# Reading an acidic patch: a nanobody against a YceI-like domain

One glutamate sits on a strand in the middle of this site, with more acidic side chains on the strands around it. Any binder that lands here has to deal with all that negative charge.

The target is a lipid/polyisoprenoid-binding YceI-like domain-containing protein from Bdellovibrio, and the binder is a nanobody. Structures and binding effects alike are model predictions, not measurements, so experiments could disagree.

Target sequence: MRTLLFSVIATSLVTTTAYATKFDVDKAHTNVSFTAPHLMVSKVKGRFDQVSGTFEFDEKSMKLSDINVTIKTESINTNEADRDKHMRSPDFFDVAKFPEMTFKSTNVKYDKNKPDKVEGDLTIRGITKKVTLDVDYNGAVTDPWGNRVITFEAEGEVNRKDFGLNWNKAMDKGGFVVGDKIKIEIDGEAKVAAAPTAPKK

Starting nanobody, the first baseline: QVQLVESGGGLVRPGGSLRLSCAASGSTPELRSMGWYRQAPGKQRELVARIRNPGGILYADSVKGRFTISRDNAKNAVYLQMNSLKPEDTAVYYCNAKVSRRRRSRYWGQGTQVTVSS

This is the structural model for those sequences.
């Protein structure tokens, strides 16, 4: 009489397989880069070498959610040591006070059943602004260890002044007029996350 | 306005080799990544190999060690050298490219047939 209801509940609890949809960004194969316009025709390009993140993705439904990315600001790299030192200073990222930038998704928009745009909260220098990134899912493979690996690209623009990056350009080498709109490009891989182990003791 | 033109498909015996080529024509934007995908009859399209700039190369496990992706940035071209071909490699192969522009720019070729048969 009541045993069928209890058995169904117990079976559902034992057979959960929710592990397969969480992905970790593979920092060894992911590049977070930016381009700032420079006076006239030149551009300043840089990247952040230390990125981590997680998200939920279902390859069958193409559903994408719960994107959380962290970037260590000290990892800024423009291939010029003096500029990188200045960008770590209180004039820019102030890495001593703000060691991380973060992005947390709030909404995902789809086009033709594929992820197309991700809206989220970007925090830089302690200031949080809503931004929109264009995203592309480029496919998945199984690696030699049996892990599912996906490849993706993302891009967007931000205004650096929205994040208190108001440095007056006078201190940048090679020019005083650096444009305010910063192009962001992300090219990377993610792997299915290992299932969490229960805490011991 | 980028067009991708694939070539190099055909019929080959098991154990043979083919080299696929894909060239981008039109306005010459900076290519961020290019890749090869394949679709066998009755199956979903799958990633075979992708090459990024910057970044690396990713191969499907089923082709690693047999296939080699390469690119020629001066020609905006990507190549797939396919060695030790197996009947399971029979499919239509598609080229895909992502370009560096402020607007979205993903492009697909029309596909080239590869048939591996005795």
């Amino acid at each position: 009489m009541r045993t069928l209801l209890f058995s169904v509940i117990a079976t559902s609890l034992v057979t959960t397989t929710a592990y397969a949809t969480k992905f970790d960004v593979d920092k060894a194969h992911t590049n977070v880069s930016f381009t700032a316009p420079h006076l006239m025709v030149s551009k300043v390009k840089g990247r952040f070498d230390q990125v981590s993140g997680t998200f939920e993705f279902d390859e069958k439904s193409m559903k994408l959610s719960d994107i959380n990315v962290t970037i260590k600001t000290e990892s800024i790299n423009t291939n010029e040591a003096d500029r990188d030192k200045h960008m770590r200073s209180p004039d820019f990222f102030d890495v001593a006070k703000f060691p991380e930038m973060t992005f947390k998704s709030t909404n995902v928009k789809y086009d033709k059943n594929k992820p197309d745009k991700v809206e989220g909260d970007l925090t830089i220098r302690g200031i949080t602004k809503k931004v929109t990134l264009d995203v592309d899912y480029n496919g998945a493979v199984t690696d030699p260890w049996g892990n599912r690996v996906i490849t993706f690209e993302a891009e967007g623009e931000v205004n650096r002044k929205d994040f208190g990056l108001n440095w007056n350009k006078a201190m940048d080498k090679g020019g005083f007029v650096v444009g305010d709109k910063i192009k962001i490009e992300i090219d990377g891989e993610a792997k299915v996350a290992a299932a969490p182990t229960a805490p011991k003791k | 306005q980028v067009q991708l033109v694939e070539s190099g498909g055909g019929l080959v015996r098991p154990g043979g080799s083919l080299r696929l080529s894909c060239a981008a024509s039109g306005s010459t934007p900076e290519l961020r990544s290019m890749g090869w995908y394949r679709q066998a009859p009755g199956k979903q399209r799958e990633l075979v190999a992708r090459i990024r700039n910057p970044g690396g190369i990713l191969y499907a496990d089923s082709v690693k060690g047999r296939f080699t992706i390469s690119r020629d940035n001066a020609k905006n071209a990507v190549y797939l050298q396919m060695n030790s071909l197996k009947p399971e490699d029979t499919a239509v192969y598609y080229c895909n490219a992502k370009v560096s522009r402020r607007r979205r720019s993903r492009y697909w070729g029309q596909g080239t047939q590869v048939t591996v048969s005795s």

Residues are numbered sequentially along each chain, not by an antibody scheme. The central glutamate is Glu153; Asp136, Glu155, Glu185, Asp187 and Glu189 are its acidic company. The starting nanobody meets them largely with arginine and lysine. Each variant below is compared with the baseline, the best design so far.

## 1. Arginine 32 to asparagine, arginine 106 to lysine

This pair of swaps is predicted to weaken binding greatly, so the baseline stays. In the baseline, Arg32 in CDR1 forms salt bridges with the target's Glu155, Glu185 and Asp187, and Arg106 in CDR3 pairs with Asp136. The variant has no reliably modelled pose, so its new contacts can't be read. Asparagine carries no charge to offer the acids, a likely handicap, but two swaps came together and neither can be blamed yet.

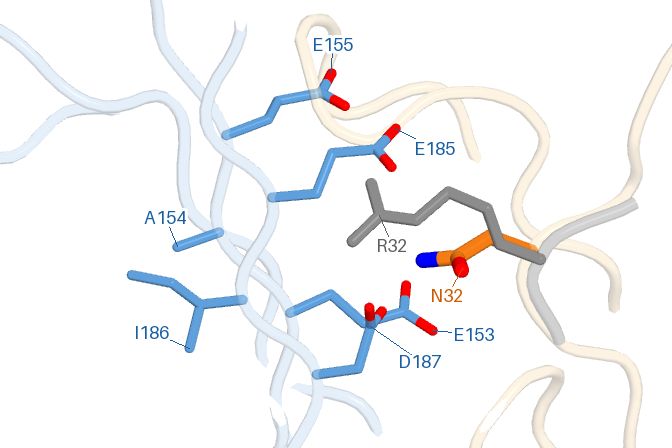
Arginine 32 to asparagine laid onto the earlier design's pose, with the old side chain gray, the new one orange, and target residues Glu153, Ala154, Glu155, Glu185, Ile186 and Asp187 blue. Here and below, any dashes link polar atoms that lie close in one sampled model; the description keeps to bonds found in a majority of the models.

## 2. Arginine 106 to lysine

Alone, this CDR3 swap is predicted to strengthen binding, and it becomes the new baseline. Arg106 packs against the target's Asp136 and forms a salt bridge with it. Lys106 still packs there, and its side chain hydrogen-bonds to Asn138 and to the backbone of Tyr137. Lysine keeps the positive charge, and the added polar contacts may account for the gain. The swap is therefore not harmful by itself, which turns suspicion in the first variant toward position 32.

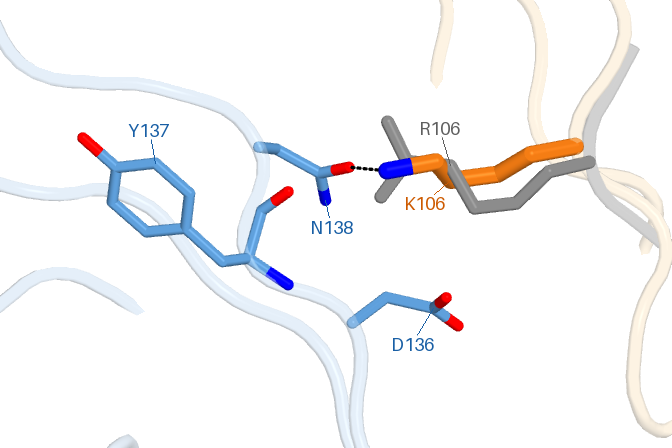
Arginine 106 to lysine, beside target residues Asp136, Tyr137 and Asn138.

## 3. Lysine 98 to serine, arginine 104 to lysine

Predicted affinity decreases sharply with these two CDR3 swaps, and the baseline is kept. Lys98 forms a salt bridge with the target's Asp136 and packs against Glu153; Ser98 holds neither contact. Position 104 has no lasting contact before or after. The whole binder also shifts: Arg32 trades its salt bridge with Glu155 for one with Glu153, and Arg52 turns to Asn138 and Glu153. With a moved pose and two swaps, the contacts don't say which change matters.

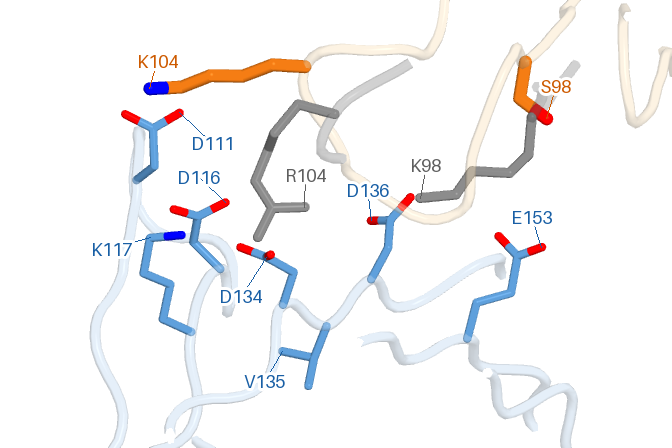
Lysine 98 to serine and arginine 104 to lysine, with target residues Asp111, Asp116, Lys117, Asp134, Val135, Asp136 and Glu153.

## 4. Proline 54 to glutamate, glycine 56 to tyrosine

Together, these CDR2 swaps are predicted to improve binding, and the variant becomes the baseline. Pro54 has only a marginal contact with the target's Asn31, while Glu54 hydrogen-bonds to it. Gly56 touches nothing; Tyr56 packs on His29 and Glu189 and hydrogen-bonds to Glu189. Arg52 gives up its salt bridge with Glu189 but gains a hydrogen bond to the backbone of Asp187. Tyrosine's large, aromatic yet polar side chain plausibly helps, though the credit belongs to the pair.

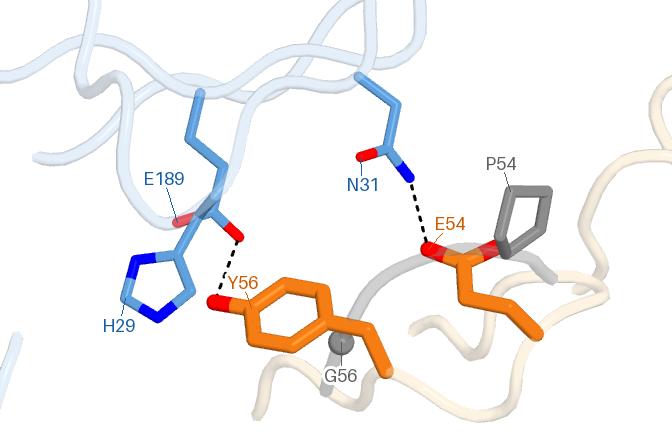
Proline 54 to glutamate and glycine 56 to tyrosine, near target residues His29, Asn31 and Glu189.

## 5. Serine 33 to alanine

This small CDR1 swap is predicted to impair binding severely, leaving the baseline unchanged. Ser33 hydrogen-bonds to the target's Glu153. Alanine is nearly the same size but has no hydroxyl, so it can't make that bond, and the model no longer places the binder with confidence. The lost hydrogen bond is the likeliest reason.

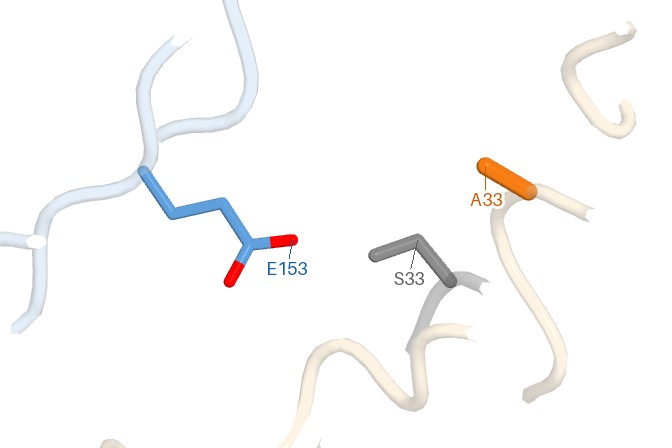
Serine 33 to alanine, facing target residue Glu153.

## 6. Arginine 32 to tryptophan

The variant is predicted to weaken binding by a wide margin, and the baseline holds. Arg32 now has salt bridges with the target's Glu155 and Asp187, packs on Glu185, and hydrogen-bonds to the backbone of Ala154 and Ile186. No dependable pose emerges with Trp32. Tryptophan is big and aromatic but uncharged, which probably suits this cluster of acids poorly.

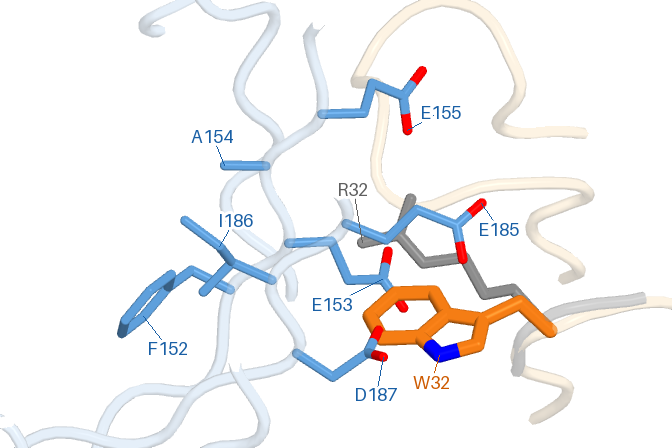
Arginine 32 to tryptophan laid onto the earlier design's pose, with target residues Phe152, Glu153, Ala154, Glu155, Glu185, Ile186 and Asp187.

## 7. Arginine 32 to lysine

Even with the positive charge kept, predicted affinity decreases by a large amount; the baseline stays. Lys32 holds none of arginine's contacts with the target, and the binder settles differently. Lys98 picks up a salt bridge with Glu153, but Ser100 loses its hydrogen bond to Glu185 and Leu58 its packing on Glu189. Charge alone seems insufficient here; arginine's larger head group, with more hydrogen-bonding capacity, may be what counts.

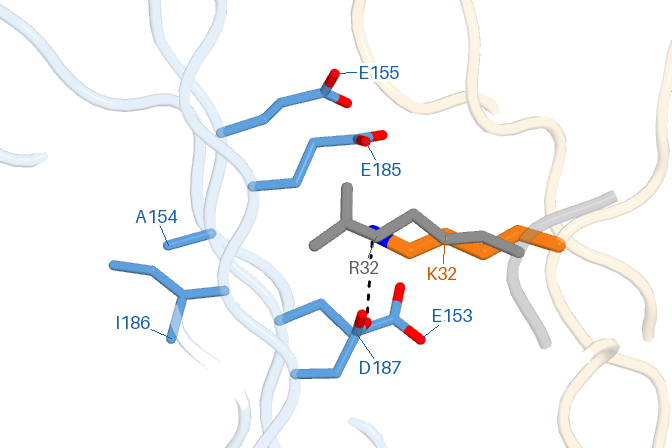
Arginine 32 to lysine, with target residues Glu153, Ala154, Glu155, Glu185, Ile186 and Asp187.

## 8. Serine 33 to arginine

This swap is predicted to weaken binding strongly, so the baseline is retained. Ser33's hydrogen bond to the target's Glu153 can't be traced in the variant, whose pose is unreliable. An arginine might look attractive beside a glutamate, but it is far bulkier than serine, and lack of room is a reasonable suspicion.

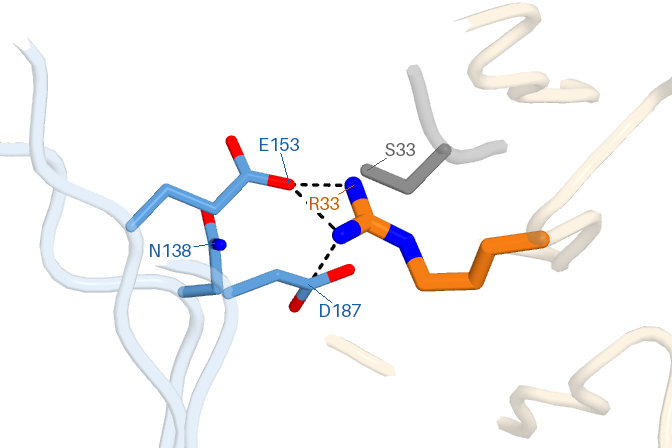
Serine 33 to arginine, near target residues Asn138, Glu153 and Asp187.

## 9. Arginine 32 to asparagine, serine 100 to methionine

The double variant is predicted to impair binding heavily and is not carried forward. Arg32 brings its salt bridges to Glu155 and Asp187, while Ser100 in CDR3 hydrogen-bonds to Glu185. Neither replacement can form a salt bridge, and methionine's side chain is largely nonpolar. That could explain the loss, but the pose is uncertain and the two effects are not separated.

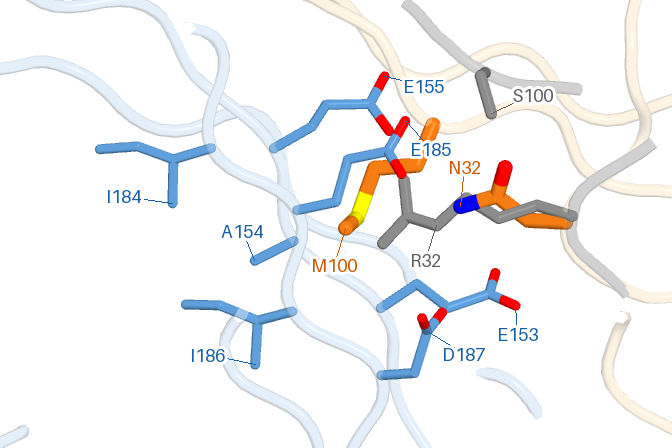
Arginine 32 to asparagine and serine 100 to methionine laid onto the earlier design's pose, with target residues Glu153, Ala154, Glu155, Ile184, Glu185, Ile186 and Asp187.

## 10. Serine 100 to methionine, arginine 103 to asparagine

Here too predicted affinity decreases greatly, and the baseline stands. Ser100 hydrogen-bonds to the target's Glu185, whereas Arg103 lies near Lys117, a like charge. Removing that repulsion might be expected to help, yet the variant loses its well-defined pose. Methionine's poor match to a glutamate is one possible cause, unproven because the swaps came together.

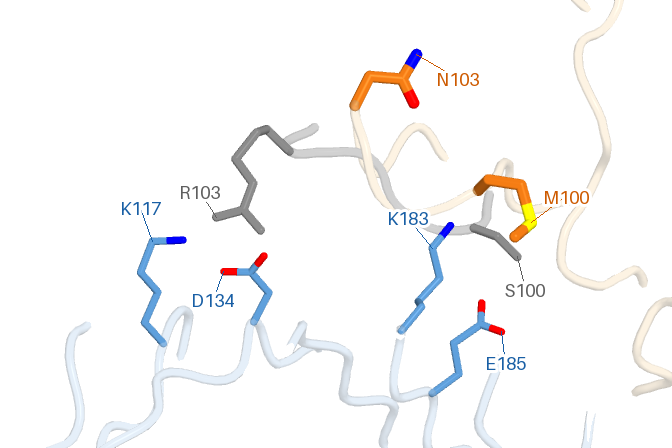
Serine 100 to methionine and arginine 103 to asparagine, with target residues Lys117, Asp134, Lys183 and Glu185.

## 11. Lysine 98 to glutamine

This CDR3 swap is predicted to weaken binding markedly, so the baseline remains. Lys98 forms salt bridges with the target's Asp136 and Glu155 and packs on Glu153. Glutamine is polar but uncharged, so those salt bridges can't survive. Whether their loss explains so large a drop is unclear, since the variant's pose can't be trusted.

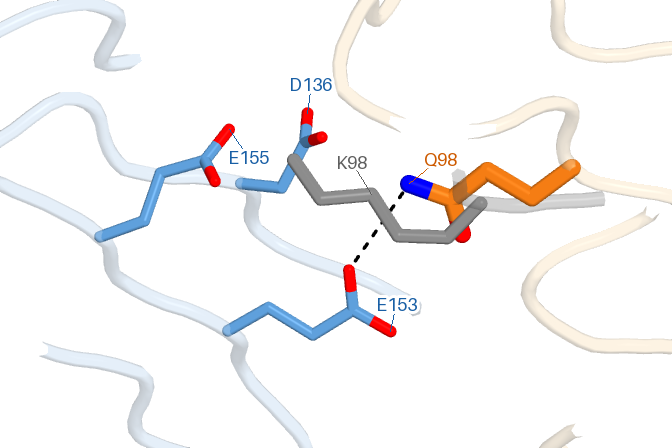
Lysine 98 to glutamine, beside target residues Asp136, Glu153 and Glu155.

## 12. Serine 105 to phenylalanine

The variant is predicted to impair binding substantially; the baseline is unchanged. Ser105 in CDR3 only grazes the target's Asp136 and Glu155, and Phe105 makes no lasting contact. Arg103 gains salt bridges with Asp111 and Asp116, but Glu54 loses Asn31 and Ser100 loses Glu185. A large nonpolar ring beside two acids is probably a poor fit.

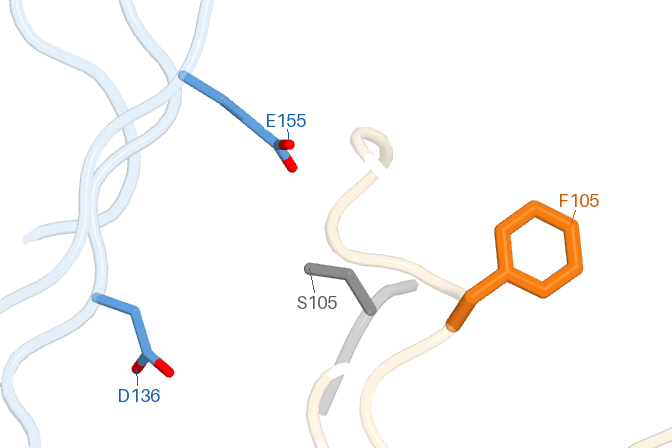
Serine 105 to phenylalanine, near target residues Asp136 and Glu155.

## 13. Arginine 32 to asparagine

On its own, this swap is predicted to weaken binding greatly, and the baseline is kept. Arg32's salt bridges with the target's Glu155 and Asp187 need a charge that asparagine lacks, the probable reason that no convincing pose appears. This isolates what the earlier pairs could not: the change at 32 is damaging by itself in this baseline.

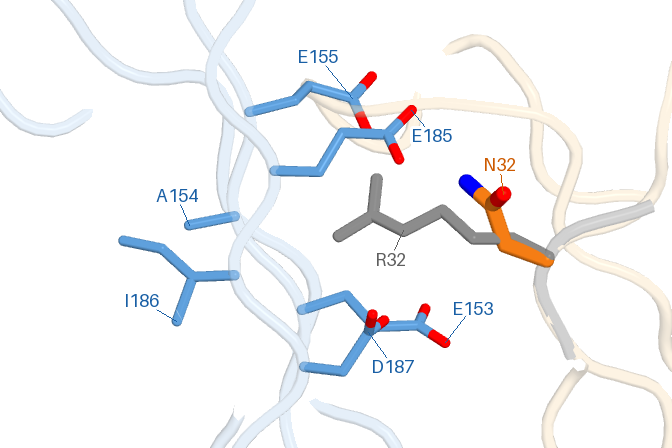
Arginine 32 to asparagine laid onto the earlier design's pose, with target residues Glu153, Ala154, Glu155, Glu185, Ile186 and Asp187.

## 14. Lysine 98 to serine

Alone in the current baseline, this swap is predicted to strengthen binding, and the variant is the new baseline. Lys98's salt bridges with the target's Asp136 and Glu155 disappear, as does Arg50's with Glu153; Ser98 hydrogen-bonds to Glu153 instead. Counting contacts doesn't explain a gain. Glutamine is uncharged too, so serine's smaller size may be what suits this spot. The third variant's failure must then owe something to its other swap or its different baseline.

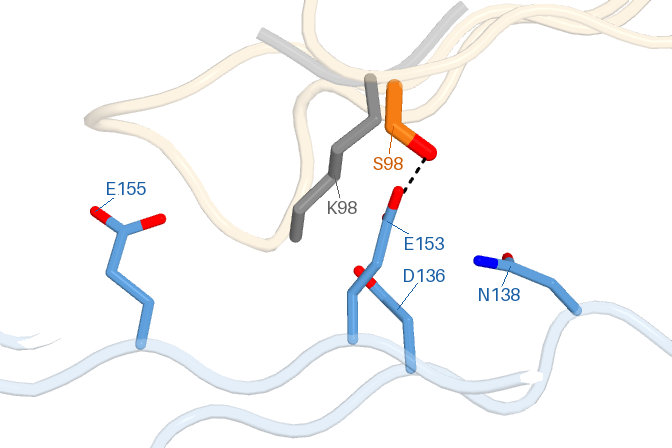
Lysine 98 to serine, with target residues Asp136, Asn138, Glu153 and Glu155.

## 15. Arginine 50 to glycine, arginine 52 to leucine

Predicted affinity decreases severely with this CDR2 pair, and the baseline stays. Arg50 packs on the target's Asn138; Arg52 packs on Asp187 and hydrogen-bonds to the backbone of His29 and Asp187. Glycine has no side chain to pack and leucine can't hydrogen-bond through its own, which may be why the pose becomes unreliable. The two losses can't be weighed separately.

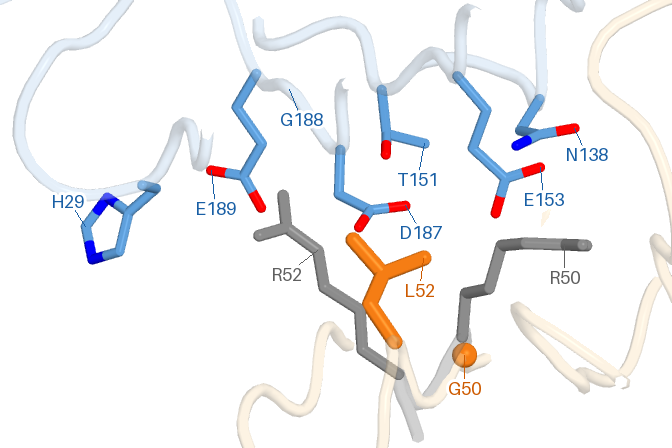
Arginine 50 to glycine and arginine 52 to leucine laid onto the earlier design's pose, with target residues His29, Asn138, Thr151, Glu153, Asp187, Gly188 and Glu189.

## 16. Serine 98 to glycine

This swap is predicted to weaken binding greatly, and the baseline is retained. Ser98's hydrogen bond to the target's Glu153 needs a side chain that glycine doesn't have. Its loss, perhaps with glycine's added flexibility, is the likely reason that the model finds no firm pose.

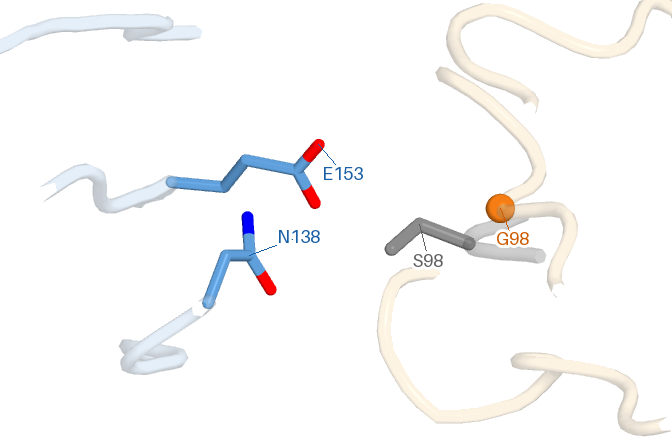
Serine 98 to glycine, beside target residues Asn138 and Glu153.

## The best design

The best design is the variant with serine 98, which also carries lysine 106, glutamate 54 and tyrosine 56. Its predicted affinity is far higher than the starting nanobody's.

Final sequence: QVQLVESGGGLVRPGGSLRLSCAASGSTPELRSMGWYRQAPGKQRELVARIRNEGYILYADSVKGRFTISRDNAKNAVYLQMNSLKPEDTAVYYCNASVSRRRRSKYWGQGTQVTVSS

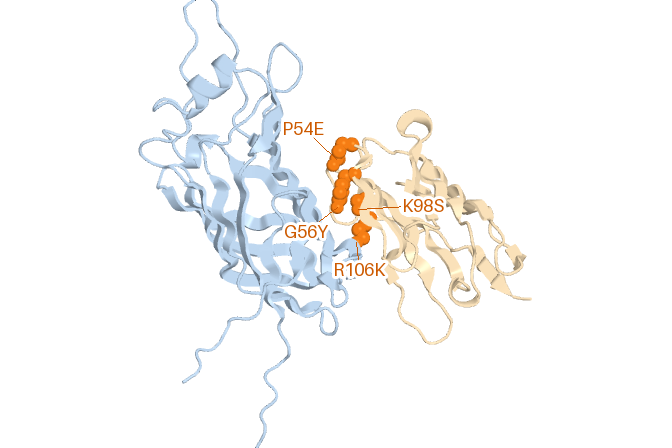
The whole final complex, with the target pale blue, the binder pale orange, and the side chains that differ from the start shown as orange spheres.

## What this target wants from a binder

The predictions favor precise polar contacts over positive charge alone. Position 32 carries much of the interface and favors arginine: asparagine, tryptophan and even lysine all fail there. Position 33 favors serine, small and able to hydrogen-bond to Glu153; alanine lacks the bond and arginine the small size.

Position 98 also favors serine. Lysine is workable, while glutamine and glycine do poorly. At 106, lysine is preferred to arginine, reaching Asp136, Tyr137 and Asn138. In CDR2, glutamate 54 and tyrosine 56 are favored as a pair, and arginines 50 and 52 are best not removed together, though their separate worth is untested.

The predictions also advise against phenylalanine at 105 and, more tentatively, methionine at 100, which was only tried alongside other swaps. Around Glu153 and its acidic neighbors, they favor keeping arginine 32 and small hydroxyl side chains at 33 and 98, and avoiding bulky or nonpolar replacements.